Tuning a nanobody against a Staphylothermus ThiamineS protein

The target is the ThiamineS protein from Staphylothermus, or possibly one domain of it: MIKVMILPDRKTLIVDKKSIKAKKLLDLLGIDDPDSVALVINDRVIDLDREGENMIKERDKVLMIRQAIGG

The starting nanobody, numbered sequentially along its chain, is: QVQLVESGGGLVQTGGSLRLSCAASGRTSSIILTGWFRQAPGKEREFVSSINGLGGGTFYANSVKGRFTISRDNAKNTVYLQMNSLKAEDTAVYYCAAYSLGGKTNDDDWAYNYWGQGTQVTVSS

Modelled complex:
Amino acid sequence: MIKVMILPDRKTLIVDKKSIKAKKLLDLLGIDDPDSVALVINDRVIDLDREGENMIKERDKVLMIRQAIGG
Amino acid sequence: QVQLVESGGGLVQTGGSLRLSCAASGRTSSIILTGWFRQAPGKEREFVSSINGLGGGTFYANSVKGRFTISRDNAKNTVYLQMNSLKAEDTAVYYCAAYSLGGKTNDDDWAYNYWGQGTQVTVSS
């Protein structure tokens, strides 16, 4: 199982998979706009345009941080 | 290494205002999220507000929307929580918390990895 922590409010979600692609994790969680979150895996911010095919595995530290759209 | 120090708590009447400060020191450039949490006697610690350092943005618990405003002074490495229209239910110890990239980790909470000591806010009628 893969554990995902949602920030800022510290909600934990469990994904019942041994591995999942980073971009598929967003789809699974119903995130339509990838700019609405920052994905941080093992203390590294993930660029989904370049790294969306990266596999997330059990025991990875996975954070999703809500973002304001814009910038 | 990040240290957070809250200030600005106190006793105030219903309808009053307070401004809390969270001063950060140390490796503050690694902080990407700063938030306020509060804990009332007999209750679990709950999220109040946060300010995002990556893509920007402020977030609020529903119970404080329209009354509380979070802001940041980057020159002072300080995050503020302006609390207006205070109610008795806002009485709590308020904690500043930060998520810092590459900061310390614990097994139970690998998100907010630095916490202040808390500041008491008491709202009386």

All structures and outcomes here are computed, and only experiments could confirm any effect on binding.

What happens with p.Leu33Phe/p.Gly55Arg/p.Asp109Glu? In the starting nanobody, our first parent sequence, Leu33 rests on target Leu7 and Pro8, the Gly55 backbone hydrogen-bonds to target Gln67, and Asp109 forms a salt bridge with target Arg10. The design scores far below the parent sequence and yields no reliable model of the complex. Every replacement is larger, so crowding is plausible, but no single mutation can be blamed.

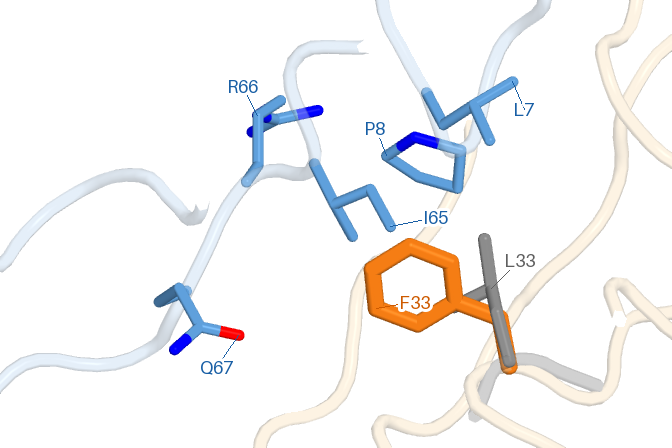
Here p.Leu33Phe is overlaid on the earlier pose near target Leu7, Pro8 and Ile65, with the old side chain gray, the new one orange and target residues blue. Dashes in these pictures mark polar contacts in a single prediction; the text counts only contacts that most of the models share.

How does p.Leu33Met/p.Asn52Ala/p.Tyr99His fare? Leu33 lies against target Leu7 and Pro8, while Asn52 in CDR2 hydrogen-bonds to target Gln67 and the Arg66 backbone. Tyr99 in CDR3 hydrogen-bonds to target Asp43 and touches Leu63 and Ile65. The design ranks about level, so the parent sequence stays. The nanobody docks differently, with Met33 and Ala52 on target Val45 and His99 on target Ile65, which makes the mutations hard to judge individually.

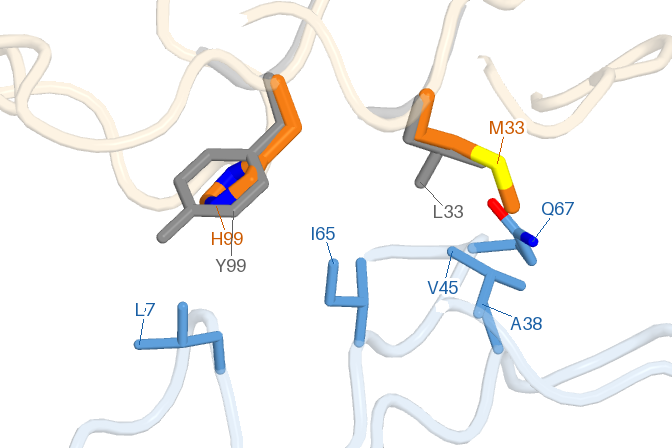
The old binder is laid onto the new pose to show p.Tyr99His and p.Leu33Met near target Leu7, Val45 and Ile65.

What does p.Leu101Ser do to a CDR3 side chain that leans on target Asp43? It is predicted to diminish binding, and no dependable pose emerges. Serine could in principle hydrogen-bond to an aspartate, but leucine's nonpolar bulk seems more useful here.

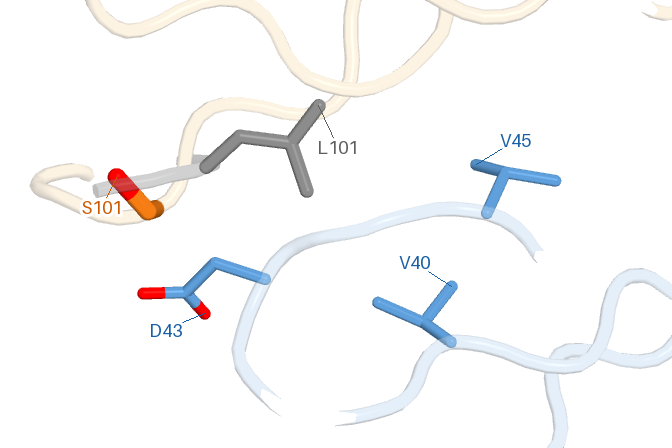
Target Val40, Asp43 and Val45 are drawn around p.Leu101Ser.

In CDR1, Ile32 sits against target Ile65, so what follows from p.Ile32Asp? The design underperforms badly in silico, and its placement is uncertain. A carboxylate is costly to strip of water, and a hydrocarbon neighbor probably offers nothing in return.

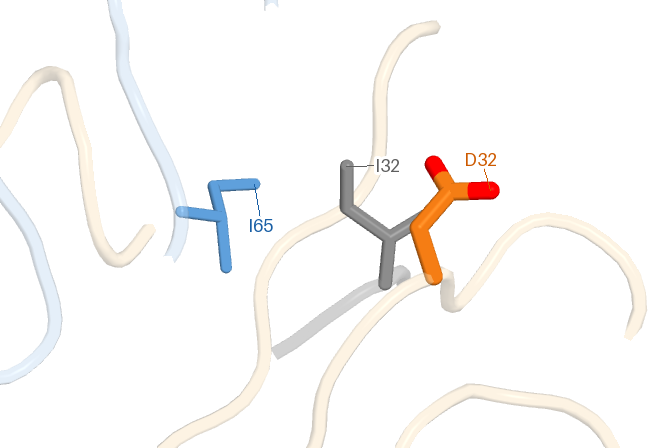
The p.Ile32Asp mutation appears beside target Ile65.

What about p.Asn52Gln/p.Gly55Asp/p.Tyr112Asp? Asn52 hydrogen-bonds to the target's Arg66 backbone and Gln67, and the Gly55 backbone also bonds to Gln67. In CDR3, Tyr112 covers target Leu7, Pro8 and Arg10 and hydrogen-bonds to the Pro8 backbone. This combination ranks far lower, with no trustworthy pose. Losing the broad ring is a reasonable suspect, though either CDR2 mutation could contribute.

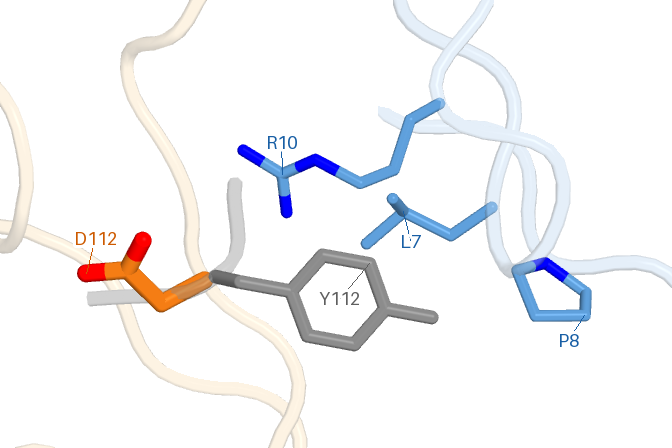
This view shows p.Tyr112Asp with target Leu7, Pro8 and Arg10.

Where does p.Leu54Phe/p.Phe59Leu/p.Tyr99Thr land? Leu54 only grazes target Ala38, Ile65 and Gln67, and Phe59 lies across target Pro8, Arg66 and Gln67. Tyr99 meets target Asp43, Leu63 and Ile65. The design scores below the parent sequence and cannot be placed with confidence. A ring added at the margin may not make up for rings removed from established contacts, but the effects cannot be separated.

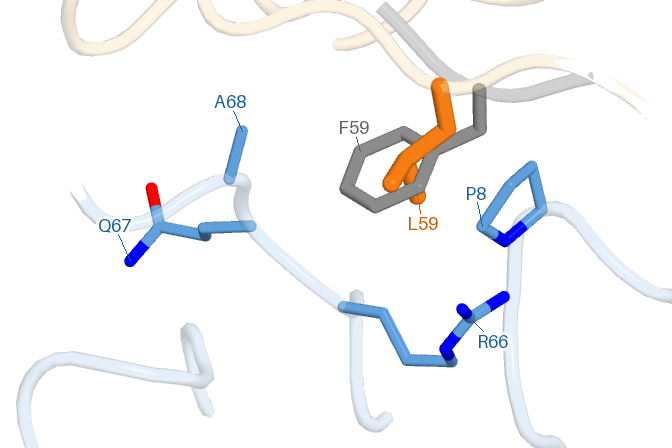
The p.Phe59Leu site is shown with target Pro8, Arg66, Gln67 and Ala68.

Ser50 in CDR2 presses on target Pro8, so what comes of removing its side chain with p.Ser50Gly? The mutation is predicted to boost binding greatly and enters the parent sequence. Gly50 only brushes Pro8, Ile32 leaves target Ile65, and Asn52 loses its hydrogen bond to target Gln67. These losses do not explain the gain. Perhaps serine crowds the proline or buries a hydroxyl without a partner.

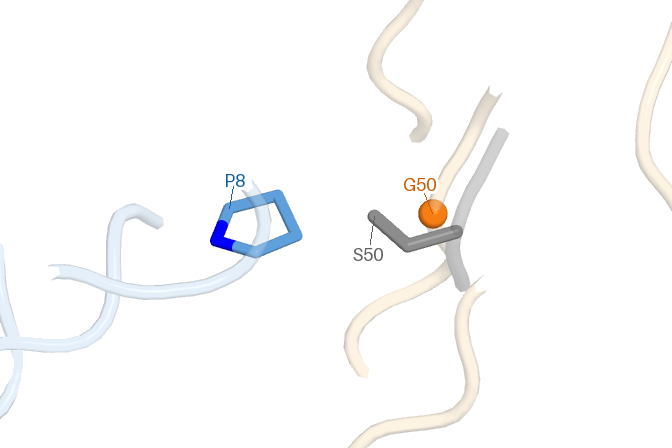
Target Pro8 is drawn next to p.Ser50Gly.

How does p.Tyr99His behave alone on this background? Tyr99 now touches target Leu7, Leu63 and Ile65 and hydrogen-bonds to Asp43. The design outperforms the parent sequence in silico and replaces it. His99 keeps the Asp43 bond and the Leu63 contact, while Asn52 settles against target Gln67 and Ala111 against target Arg10. The smaller ring may satisfy the aspartate while letting the surfaces seat more comfortably.

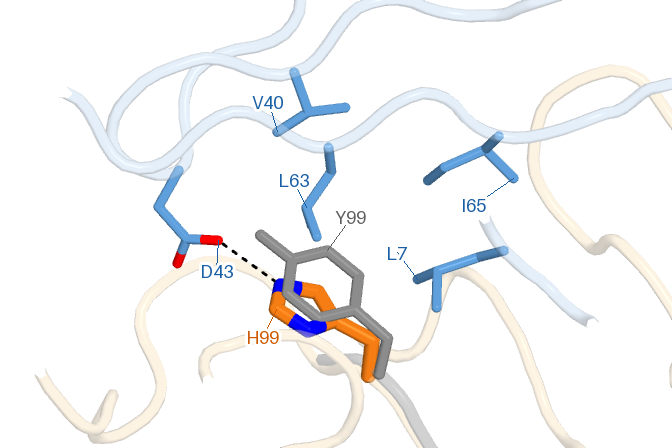
The p.Tyr99His mutation is seen among target Leu7, Asp43, Leu63 and Ile65.

Gly103 in CDR3 makes only glancing contact with target Asp43, so what is the effect of p.Gly103Gln? The design ranks far lower. Gln103 finds no lasting partner and the pose shifts. His99 loses its bond to target Asp43, Gly56 its backbone bond to target Ala68, and Asn52 its contact with target Gln67. Glycine may allow a loop shape that glutamine disfavors.

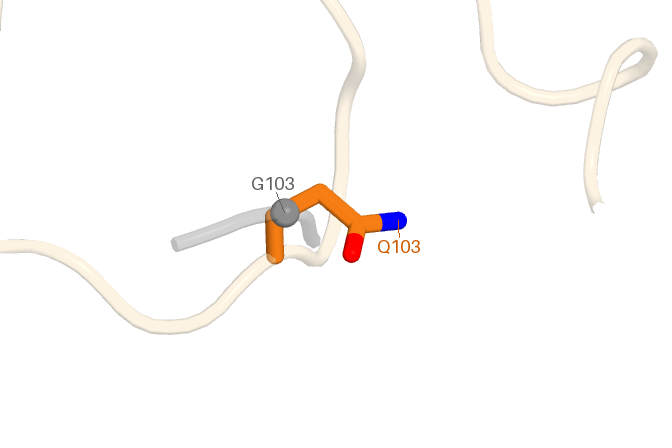
The old binder is laid onto the new pose at p.Gly103Gln, with no target residue near enough to draw.

What if p.Ala111Leu enlarges the CDR3 methyl group that touches target Met5 and Arg10? Binding is predicted to diminish sharply, and the complex has no reliable pose. The space probably fits alanine but is too tight for a branched side chain.

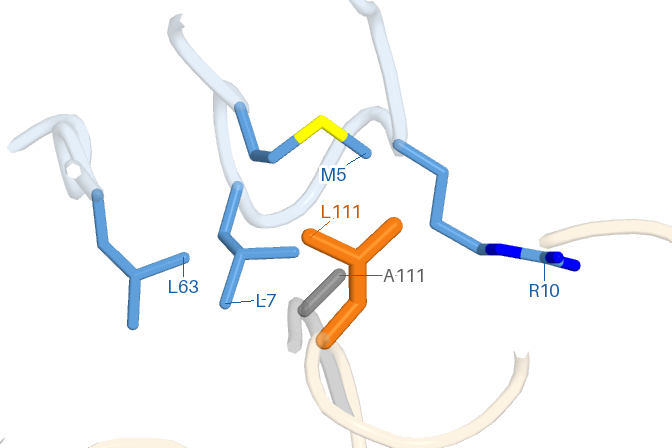
Target Met5, Leu7, Arg10 and Leu63 surround p.Ala111Leu.

What does p.Leu33Ile/p.Gly53Phe/p.Leu101Phe bring? Leu33 currently contacts target Leu7, Pro8 and Ile65, Gly53 has no consistent partner, and Leu101 rests on target Asp43. The design scores above the parent sequence, and all three mutations carry forward. Ile33 keeps Leu7 and Pro8, Phe53 makes no stable target contact, and Phe101 spreads over target Val40, Asp43 and Val45. Elsewhere, Asp109 gains target Met5 and Trp115 gains target Arg10, while Asn52 and Gly55 let go of target Gln67. The wider nonpolar coverage looks helpful, but this design alone cannot assign credit.

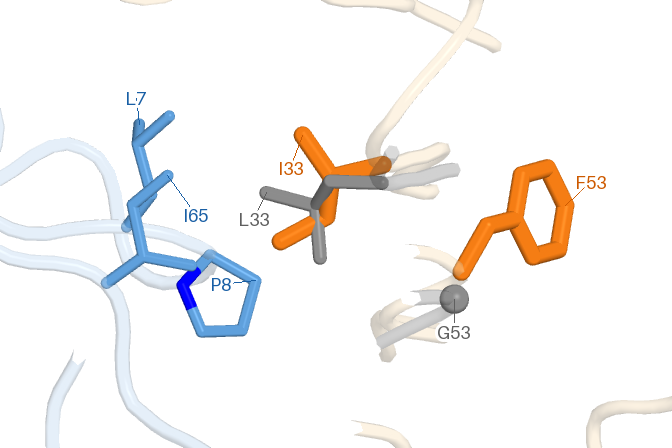
The p.Leu33Ile and p.Gly53Phe mutations are shown with target Leu7, Pro8 and Ile65.

With Phe101 spanning target Val40, Asp43 and Val45, what does the reversal p.Phe101Leu do? Predicted binding is essentially unchanged, and the parent sequence keeps phenylalanine. Leu101 touches only Asp43 and Leu54 leaves target Val45, but Ile32 regains target Ile65, and Asn52 and Gly55 return to target Gln67. Either large nonpolar residue seems to serve, suggesting that the preceding gain owes more to Ile33, Phe53 or both.

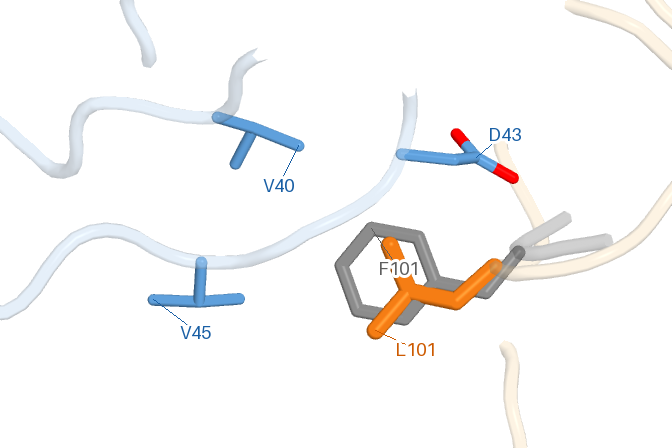
The p.Phe101Leu mutation is pictured against target Val40, Asp43 and Val45.

And what of the reversal p.His99Tyr, where histidine hydrogen-bonds to target Asp43 and touches Leu63? It underperforms in silico. Tyr99 keeps both interactions and adds target Leu7 and Ile65, yet Phe101 loses target Val40 and Val45, and Ile33 trades target Leu7 for Ile65. The larger ring appears to displace its neighbors, consistent with the earlier preference for histidine.

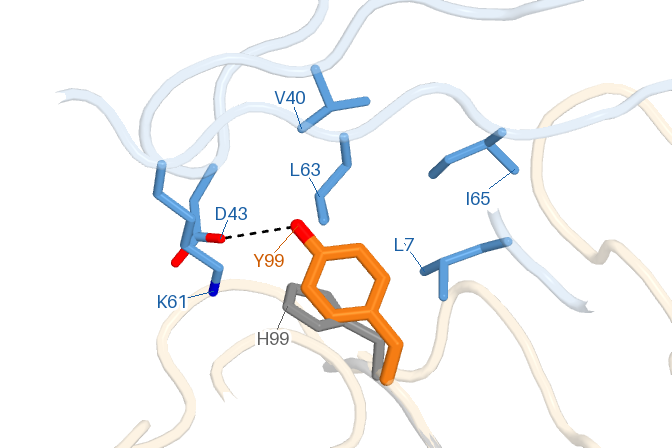
Target Leu7, Val40, Asp43, Leu63 and Ile65 frame p.His99Tyr.

How does p.Asn52Arg/p.Leu54Asn/p.Phe101Leu compare? Asn52 hydrogen-bonds to the target's Arg66 backbone, Leu54 touches target Val45, and Phe101 covers target Val40, Asp43 and Val45. The design ranks lower than the parent sequence. Arg52 keeps the backbone bond, adds one to target Gln67 and touches target Ile65, but Asn54 has no steady partner and Leu101 retains only Asp43. Since p.Phe101Leu alone is about neutral, the CDR2 mutations are the likelier cause, perhaps through burying a charge or losing a nonpolar side chain.

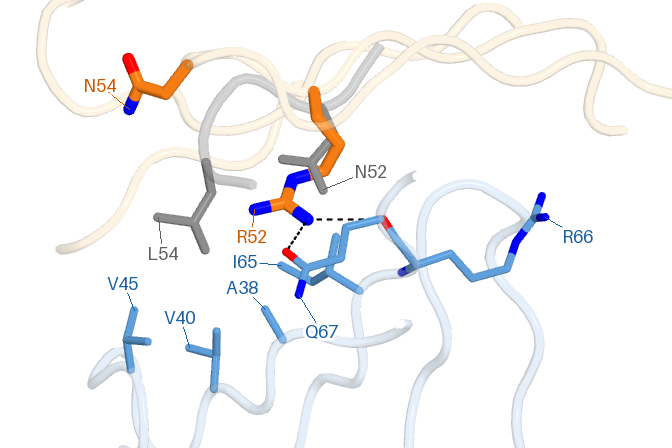
The p.Asn52Arg and p.Leu54Asn mutations appear near target Val45, Ile65, Arg66 and Gln67.

What results from p.Ser100Gly, at a CDR3 residue that just skims target Asp43? The design scores on a par with the parent sequence and is not adopted. Gly100 skims Asp43 too, so the hydroxyl probably contributes little.

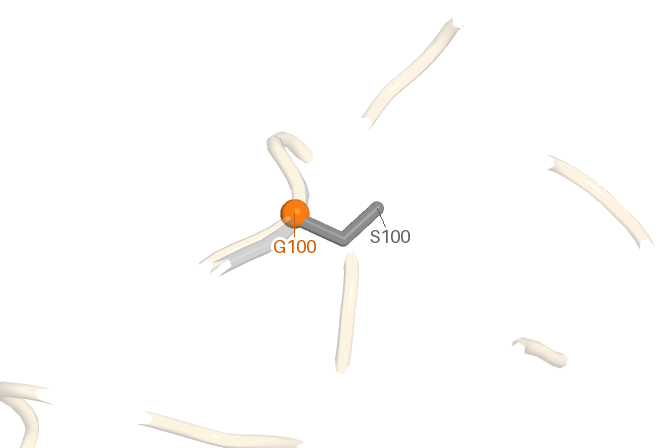
This close-up of p.Ser100Gly has no target residue within drawing distance.

What happens with p.Tyr112Ser, where tyrosine lies over target Leu7, Pro8 and Arg10 and hydrogen-bonds to the Pro8 backbone? The design scores far below the parent sequence, leaving no credible pose. Serine keeps a hydroxyl but probably lacks the reach and surface to replace the ring, which may also help explain the earlier result with Asp112.

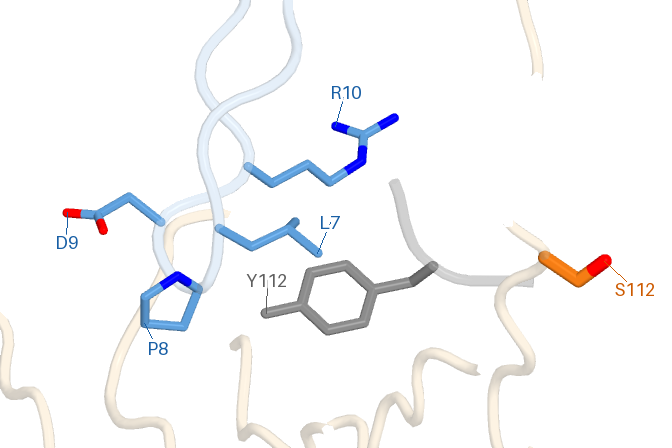
The p.Tyr112Ser variant is overlaid on the earlier pose beside target Leu7, Pro8, Asp9 and Arg10.

The best design overall, p.Leu33Ile/p.Ser50Gly/p.Gly53Phe/p.Tyr99His/p.Leu101Phe, ranks far higher than the starting nanobody and has a confidently predicted interface: QVQLVESGGGLVQTGGSLRLSCAASGRTSSIIITGWFRQAPGKEREFVSGINFLGGGTFYANSVKGRFTISRDNAKNTVYLQMNSLKAEDTAVYYCAAHSFGGKTNDDDWAYNYWGQGTQVTVSS

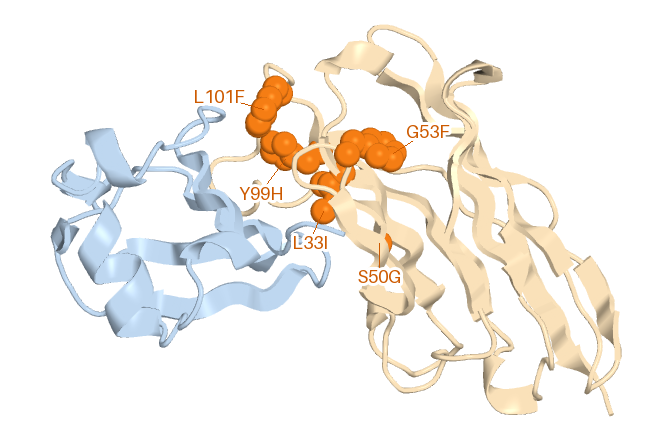
The whole complex is shown with the target pale blue, the binder pale orange and side chains that differ from the start as orange spheres.

The predictions favor a close, largely nonpolar fit around target Leu7 and Pro8, supplied by binder Ile33, Phe47, Phe59 and Tyr112, with glycine preferred to serine at binder position 50. Target Arg10 is met by binder Phe37, Tyr112 and Trp115 and by a salt bridge from Asp109. Binder Trp110 covers target Lys3, Met5, Lys61 and Leu63, binder Asp107 pairs with Lys61, and binder Asn52 and Gly56 hydrogen-bond to the target backbone at Arg66 and Ala68, although none of these four is mutated alone. Near target Asp43, the models prefer histidine to tyrosine at binder position 99 and accept leucine or phenylalanine at 101.

On the binder, the predictions argue against aspartate at 32, serine at 101 or 112, and enlarging Gly103 or Ala111. They favor side chains that fit the available space, even when a larger one would touch more of the target.